A protein surface that mixes charges, exposed backbone and nonpolar patches poses a matching problem: a binder must cover the greasy parts while repaying each polar group for the water it loses. The target here is a LytTR family transcriptional regulator DNA-binding domain-containing protein from Eubacteriales, possibly just one domain of it, and the binder is an antibody Fv.

Target sequence: MVENNVESVRENDRYLEAIINRKKRTIPIASIEYVESRGRKIVLHLGCGEMTFYSKISEIEEKLVNNGFVRVHQSFMVRMADISKISRTAIKCGKIEVPVSRRYYGELRKILE

Starting Fv: VH: QVQLVQSGAEVKKPGSSVKVSCKASGGFKDVIAISWVRQAPGQGLEWMGWIFIAEETPNYAQKFQGRVIITADESSNTAYMELNSLKSEDTAVYYCAKATAELVRTGGRTKTELTMIWGQGTMVTVSS VL: DIVLTQTPLSLPVSLGDQASISCRSSQSVVGTFGTTYFHWYLQKPGQSPKLLIYKVDDRASGVPDRFSGSGSGTDFTLKISRVEAEDLGVYFCSQSVSTDQITFGAGTKLELK

Here is the predicted structure of the unmutated complex.
């Protein structure tokens, strides 16, 4: 067996609670790769697909800010540990690139520095 | 460890319906979605549809639209797939599968690791 | 429908060989923000399928590093650096770019010479 000289630590028991179809539901936060707002809906980008429900990104932000997510755009939140590159207009997170708005760019620079 | 346990084998006549159950032994709390996939004897895999547990709204493959009903019951931690108007070409093993994820921290980087757990399969035989 | 064409359909090997399986998609499997929704599954004899690789090159939990995925656009490859007996079975490629159209390749049987 080849040792990779890499430590792996498994984290997660946290859930996002949301009202979906008038019922309180739970979504494992570990499954969320990034969050997108589309109109009046939230799109959770999961490893296996996308999940969509009515909500505001500000409400999702309240629930995710202490779980490793950061708001990067009026319509996007990303996992902070995934950020590999930031510019004034875009942020690279893992294999994806999402826009960064000016409002959030300054705050992100402070947090990441 | 959460397992998916499916209902037992069934023999059905053409024109009838079958409803296969898929129970998550650890419950649905960690389950994002349940997918249904079938495999005819000696053949490949064919996706039928899925349901996000939180939405309770399924998505169906176009081939099965109008014949398949996928549901989930959180109180019993059981998902169901019902296939109507059965034909001999519906003879197959029917699998349910769940997707879960966990965060893995490796060398200062964090990423989501996807895990998929499949049920044991349910053989449905459609014969005259 | 997005058609996935696997080659070869049968791949005889000796233990310890390197193995390579190809899959071509009839159209792009890249989502709006650059995620490539392309996956590999293994079905061992008498068993349910298991996820090996998702999103081109991410190994599923518990999958050894002798498995690697690569590719872009419409051409994808699964490699096994050193085939072991437990690797024998049928390999399927899959795509999930659209939530209502998940498709599989026909399969590649990895078997001993």
């Amino acid at each position: 067996m080849v040792e990779n000289n890499v430590e792996s630590v498994r984290e997660n028991d946290r859930y996002l609670e949301a009202i979906i179809n008038r019922k309180k539901r739970t979504i494992p936060i570990a499954s969320i790769e990034y969050v997108e707002s589309r109109g009046r809906k939230i799109v959770l980008h999961l490893g296996c697909g996308e999940m969509t429900f009515y909500s505001k990104i500000s409400e999702i932000e309240e629930k995710l800010v202490n779980n490793g997510f950061v708001r990067v755009h009026q319509s996007f939140m990303v996992r902070m540990a995934d950020i590999s590159k930031i510019s004034r207009t875009a942020i690279k997170c893992g294999k994806i690139e999402v826009p960064v708005s000016r409002r959030y760019y300054g705050e992100l620079r402070k947090i990441l520095e | 460890q959460v397992q998916l346990v499916q209902s037992g084998a069934e023999v059905k006549k053409p024109g009838s319906s079958v409803k296969v159950s898929c129970k998550a032994s650890g419950g649905f709390k960690d389950v994002i979605a349940i997918s249904w996939v079938r495999q005819a004897p000696g053949q490949g895999l064919e996706w039928m549809g899925w349901i996000f547990i939180a939405e309770e709204t399924p998505n169906y493959a176009q081939k099965f639209q109008g014949r398949v009903i996928i549901t989930a019951d959180e109180s019993s931690n059981t998902a169901y797939m019902e296939l109507n108007s059965l034909k001999s070409e519906d003879t197959a093993v029917y699998y349910c599968a769940k997707a879960t994820a966990e965060l893995v921290r490796t060398g200062g980087r964090t990423k989501t690791e996807l895990t998929m757990i499949w049920g044991q399969g349910t053989m449905v035989t459609v014969s005259s | 429908d997005i058609v996935l064409t696997q080659t070869p359909l049968s791949l005889p090997v000796s233990l310890g060989d390197q193995a390579s399986i190809s899959c071509r998609s009839s159209q792009s499997v890249v989502g709006t923000f650059g995620t490539t929704y392309f996956h590999w599954y293994l079905q061992k004899p008498g068993q349910s399928p298991k996820l090996l690789i998702y999103k081109v090159d991410d190994r599923a939990s518990g999958v050894p590093d002798r498995f690697s995925g690569s590719g872009s656009g419409t051409d994808f490859t699964l490699k096994i650096s050193r085939v072991e007996a437990e690797d024998l079975g049928v390999y399927f490629c899959s795509q999930s770019v659209s939530t209502d159209q998940i498709t599989f390749g026909a399969g590649t049987k990895l078997e001993l010479k």

All structures and outcomes here are model predictions, not experimental results. Binder residues carry HC or LC, for heavy or light chain, and unprefixed residues belong to the target. Numbering is sequential along each chain. Each variant is built on the running best, initially the starting Fv, and compared with it.

The first substitution is HC R105H in CDR-H3, where the arginine forms a backbone-to-backbone hydrogen bond with V9. Predicted binding is about the same, so the running best stands. Histidine keeps that bond, rests against V9 and hydrogen-bonds to E11. A main-chain bond needs no particular side chain, which may explain the tolerance.

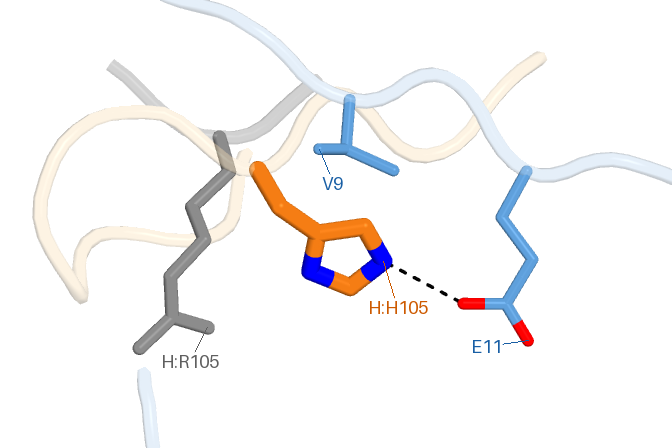
HC R105H beside target V9 and E11, with the old side chain gray, the new one orange and the target's residues blue. Dashes in these pictures mark polar contacts in a single prediction; the text goes by what most predictions agree on, which may be fewer bonds.

Next, HC T106S is paired with LC F33G. The CDR-H3 threonine touches V6 and hydrogen-bonds to S8, while the CDR-L1 phenylalanine lies against E36 and F76. Computed binding hardly moves, and neither is kept. Serine has no steady contact, glycine only grazes the target, and the pose shifts. A new contact between LC T32 and R38 may offset some of the loss.

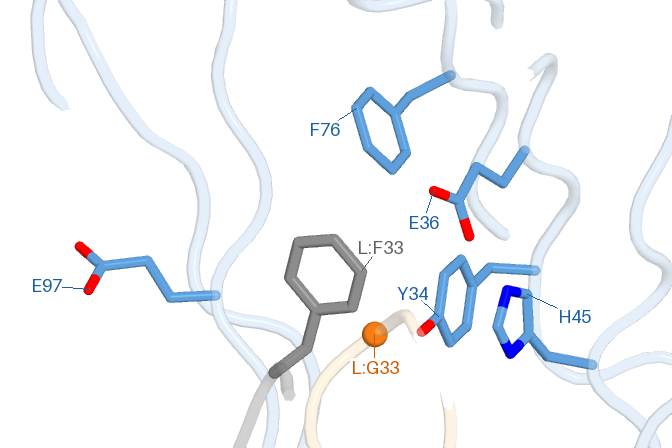
LC F33G with target Y34, E36, H45, F76 and E97.

In CDR-H2, HC E55V replaces a glutamate that touches M51, hydrogen-bonds to the T52 backbone and uses its own backbone to bond to N21. This variant is expected to be a stronger binder and becomes the running best. Valine keeps only the M51 contact, while LC F33 gains one with V98. A nonpolar side chain probably suits the methionine better than a carboxylate, which is costly to strip of water.

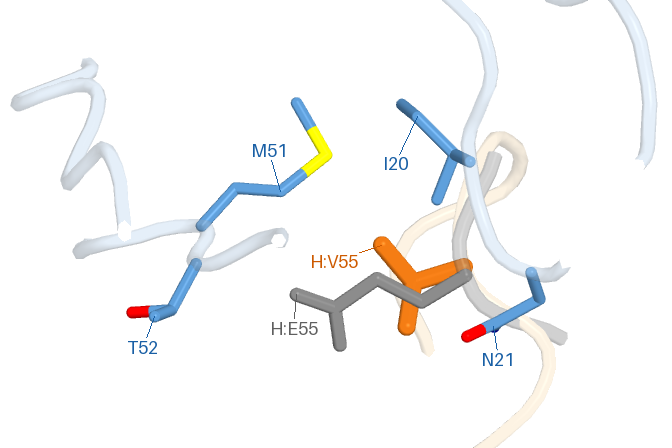
HC E55V with target I20, N21, M51 and T52.

HC E56D shortens the neighboring glutamate, which forms salt bridges with K23 and R25. Predicted binding is essentially unchanged, and glutamate stays. Aspartate scarcely reaches R25, suggesting that these bridges contribute little overall, as is common for ion pairs exposed to water.

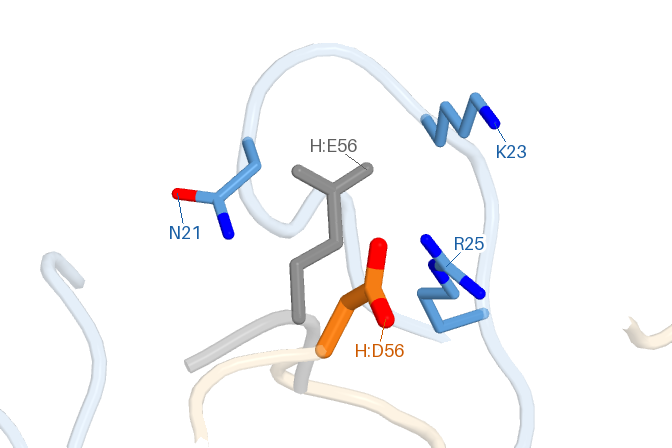
HC E56D with target N21, K23 and R25.

The same HC E56D is then combined with HC G107R, at a CDR-H3 glycine with no steady target contact. The variant is neither a better nor a poorer predicted binder and is set aside. Aspartate again loses the bridges, and arginine finds no lasting partner, so its added charge seems to go unused.

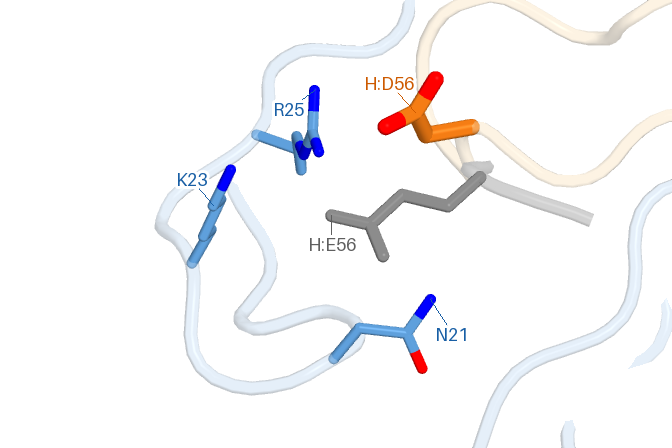
HC E56D, from the paired variant, with target N21, K23 and R25.

LC Y37R changes a CDR-L1 tyrosine that makes no stable contact with the target. Computed binding goes up, giving a new running best. Arginine hydrogen-bonds to the backbone of L46 and G49, lies against G49 and forms a salt bridge with E50. Its long, donor-rich side chain plausibly suits the carbonyl oxygens exposed around this turn.

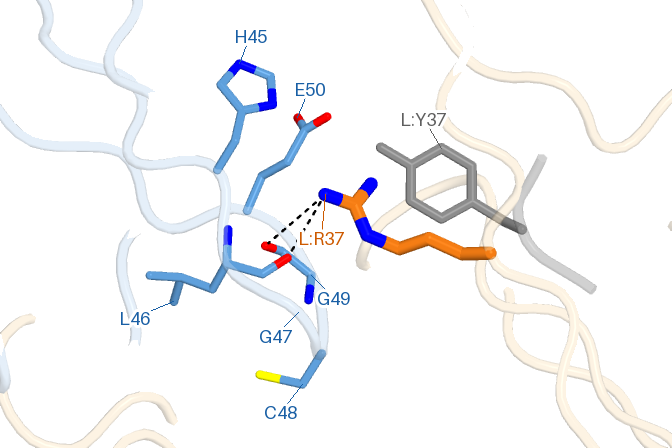
LC Y37R with target H45, L46, G47, C48, G49 and E50.

HC R105L revisits an arginine that now has a salt bridge with E11 as well as its backbone bond to V9. Predicted binding holds level, and arginine is retained. Leucine loses both polar contacts and simply leans on V9. Since histidine is also tolerated, neither the charge nor that particular backbone bond appears essential.

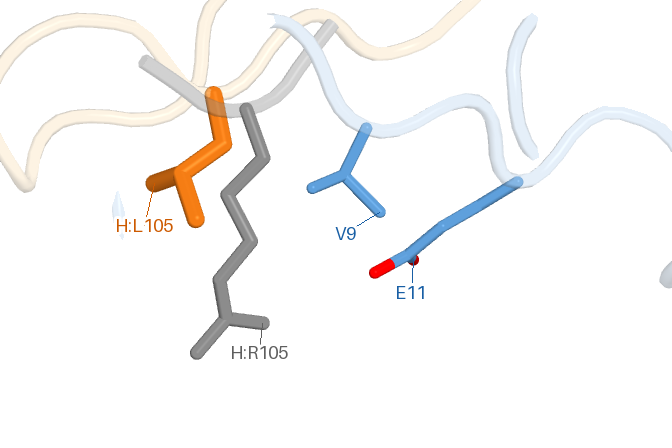
HC R105L with target V9 and E11.

HC F52L comes together with LC S61D. The CDR-H2 phenylalanine covers L46, E50 and M51, whereas the CDR-L2 serine only brushes R10. The result is a poorer predicted binder, and both are dropped. Leucine makes only glancing contact with E50, aspartate has no steady partner, and LC R37 loses its salt bridge. Losing the broad aromatic face is the likelier cause, although neither substitution is tested alone.

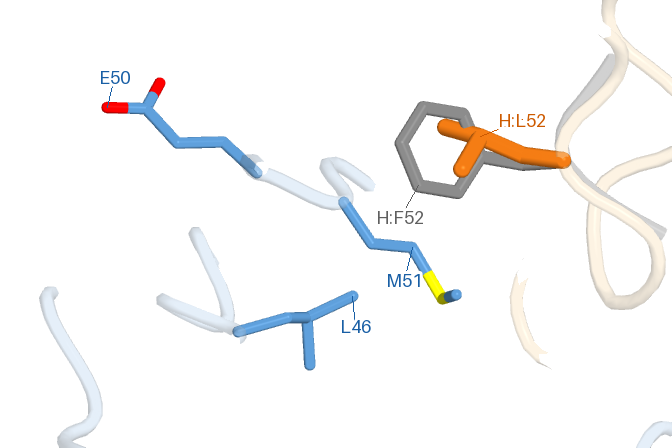
HC F52L with target L46, E50 and M51.

In CDR-L3, LC T99N replaces a threonine at the very edge of contact with E50. Predicted binding is stronger, and this variant takes over as the running best. Asparagine hydrogen-bonds to the E50 backbone, and LC R37 adds a backbone bond to G47 and contact with C48. The amide probably reaches a partner that the shorter threonine cannot.

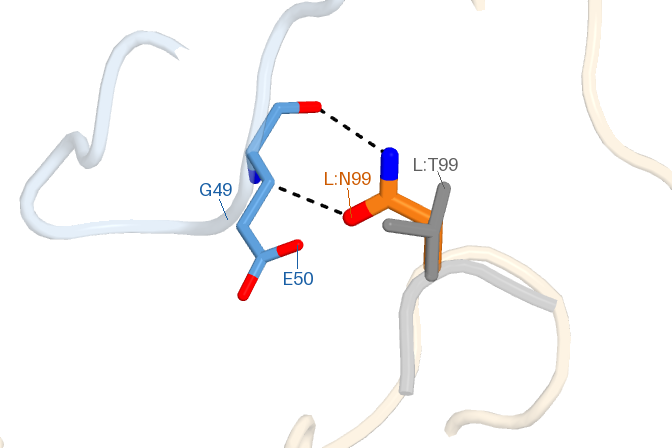
LC T99N with target G49 and E50.

HC L103W enlarges a CDR-H3 leucine that sits against E11, A30 and R79 and shares a backbone bond with E11. Computed binding stays much the same, so leucine remains. Tryptophan preserves the bond and touches I29, A30 and R79. There seems to be room for bulk here, but little reward.

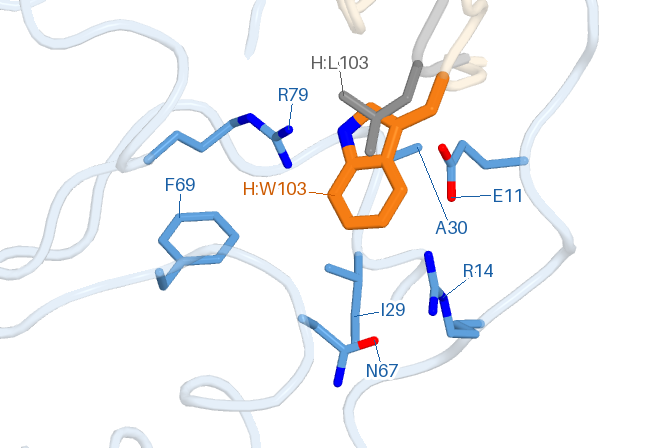
HC L103W with target E11, R14, I29, A30, N67, F69 and R79.

HC L103P alters the same leucine, with its E11 bond and its contacts to A30 and R79. The variant is expected to bind about as well and is not adopted. Proline, which has no backbone NH, loses the bond and touches only A30. The contacts do not explain why this costs so little.

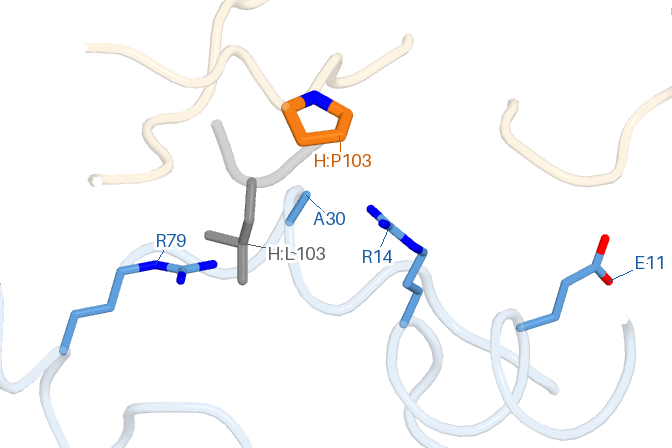
HC L103P with target E11, R14, A30 and R79.

In CDR-H1, HC I32N makes a polar residue of an isoleucine lying against S31 and C48. Predicted binding shows no real change, and isoleucine is kept. Asparagine hydrogen-bonds to S31 and touches L46 and M51, but LC R37 loses its G47 and C48 contacts. Gains and losses may cancel.

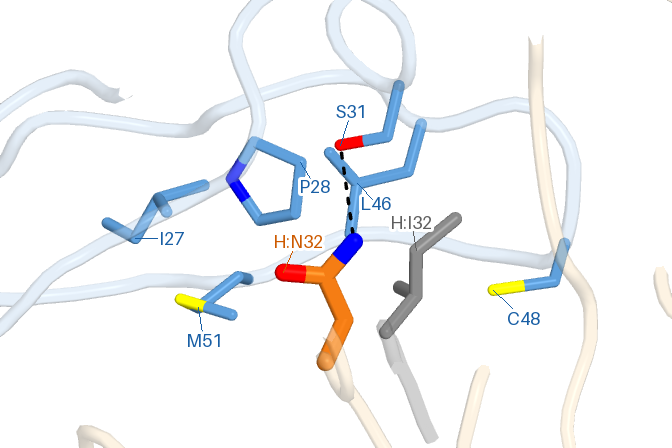
HC I32N with target I27, P28, S31, L46, C48 and M51.

HC T106V is paired with LC F33Y. The threonine hydrogen-bonds to S8, while the phenylalanine now nestles among Y34, F76, V98 and P99, with a backbone bond to E97. The variant is a better predicted binder, and both substitutions enter the running best. Tyrosine keeps the same contacts. Valine forms a backbone bond with N5, and HC L103 gains contacts with V9 and N12, though the salt bridges from HC E102 to R10 and LC R37 to E50 disappear. A closer fit to the target's N-terminal stretch may be responsible, but neither substitution can be credited alone.

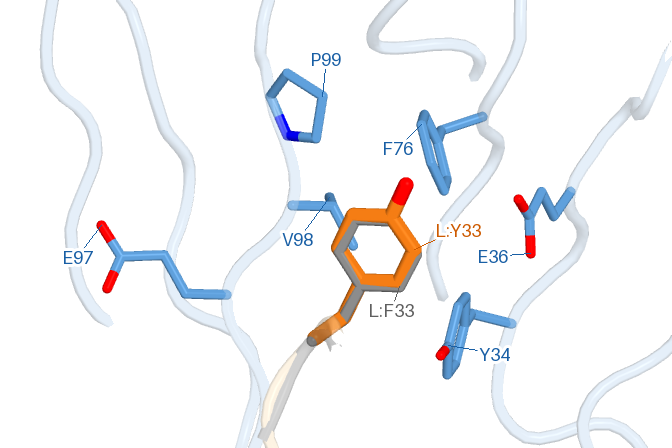
LC F33Y with target Y34, E36, F76, E97, V98 and P99.

HC A99Y puts a ring in place of a CDR-H3 alanine that touches C48. Computed binding is comparable, and alanine stays. Tyrosine also touches C48, while HC I32 loses that contact and HC F52 loses E50. The bulk seems to displace existing contacts instead of adding any.

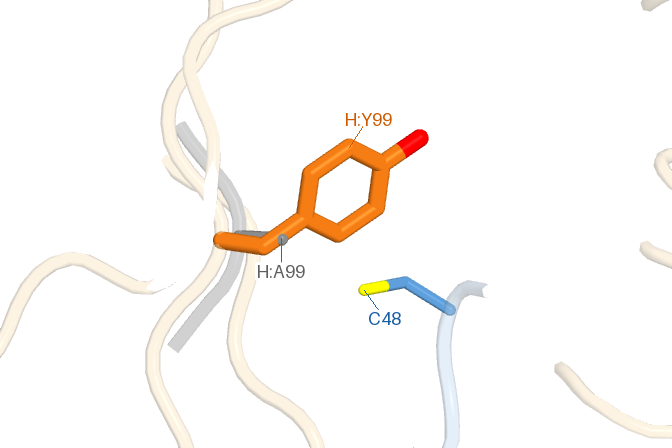
HC A99Y with target C48.

HC D30N neutralizes a CDR-H1 aspartate that hydrogen-bonds to Y15. Predicted binding is no different to speak of, leaving the running best in place. Asparagine only skims Y15 and P28, so that bond is probably a minor contributor.

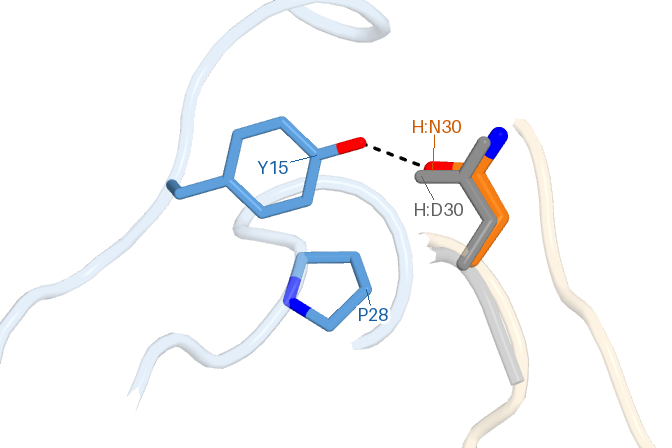
HC D30N with target Y15 and P28.

The overall best carries HC E55V and HC T106V with LC F33Y, LC Y37R and LC T99N. It is expected to be a far stronger binder than the starting Fv, and its interface is modelled with confidence.

Final Fv: VH: QVQLVQSGAEVKKPGSSVKVSCKASGGFKDVIAISWVRQAPGQGLEWMGWIFIAVETPNYAQKFQGRVIITADESSNTAYMELNSLKSEDTAVYYCAKATAELVRVGGRTKTELTMIWGQGTMVTVSS VL: DIVLTQTPLSLPVSLGDQASISCRSSQSVVGTYGTTRFHWYLQKPGQSPKLLIYKVDDRASGVPDRFSGSGSGTDFTLKISRVEAEDLGVYFCSQSVSNDQITFGAGTKLELK

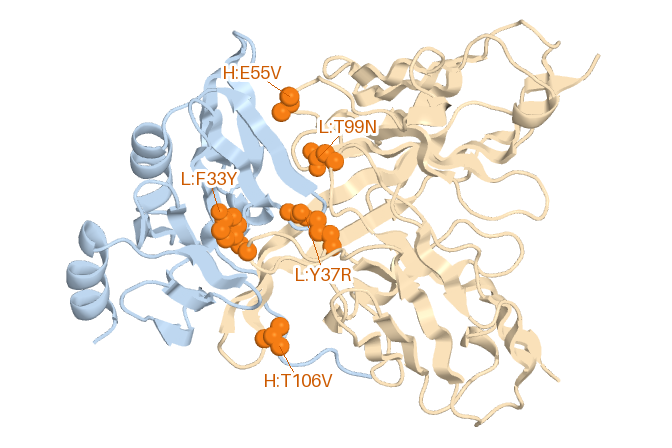
The whole final complex, with the target pale blue, the binder pale orange and side chains that differ from the start as orange spheres.

The predictions favor a binder that concentrates on the target's turn from L46 to M51. They prefer hydrogen-bond donors for its backbone, arginine at LC 37 and asparagine at LC 99, and a nonpolar valine at HC 55 beside M51. An aromatic at HC 52 appears worth preserving. Tyrosine at LC 33, near F76 and V98, and valine at HC 106, along the N-terminal stretch, are favored as a pair.

HC 30, 32, 56, 99, 103 and 105 tolerate the substitutions tried without predicted gain, so extra bulk or salt bridges there look like low priorities. What the predictions discourage is an acid at HC 55 and shrinking HC F52, at least in combination with LC S61D.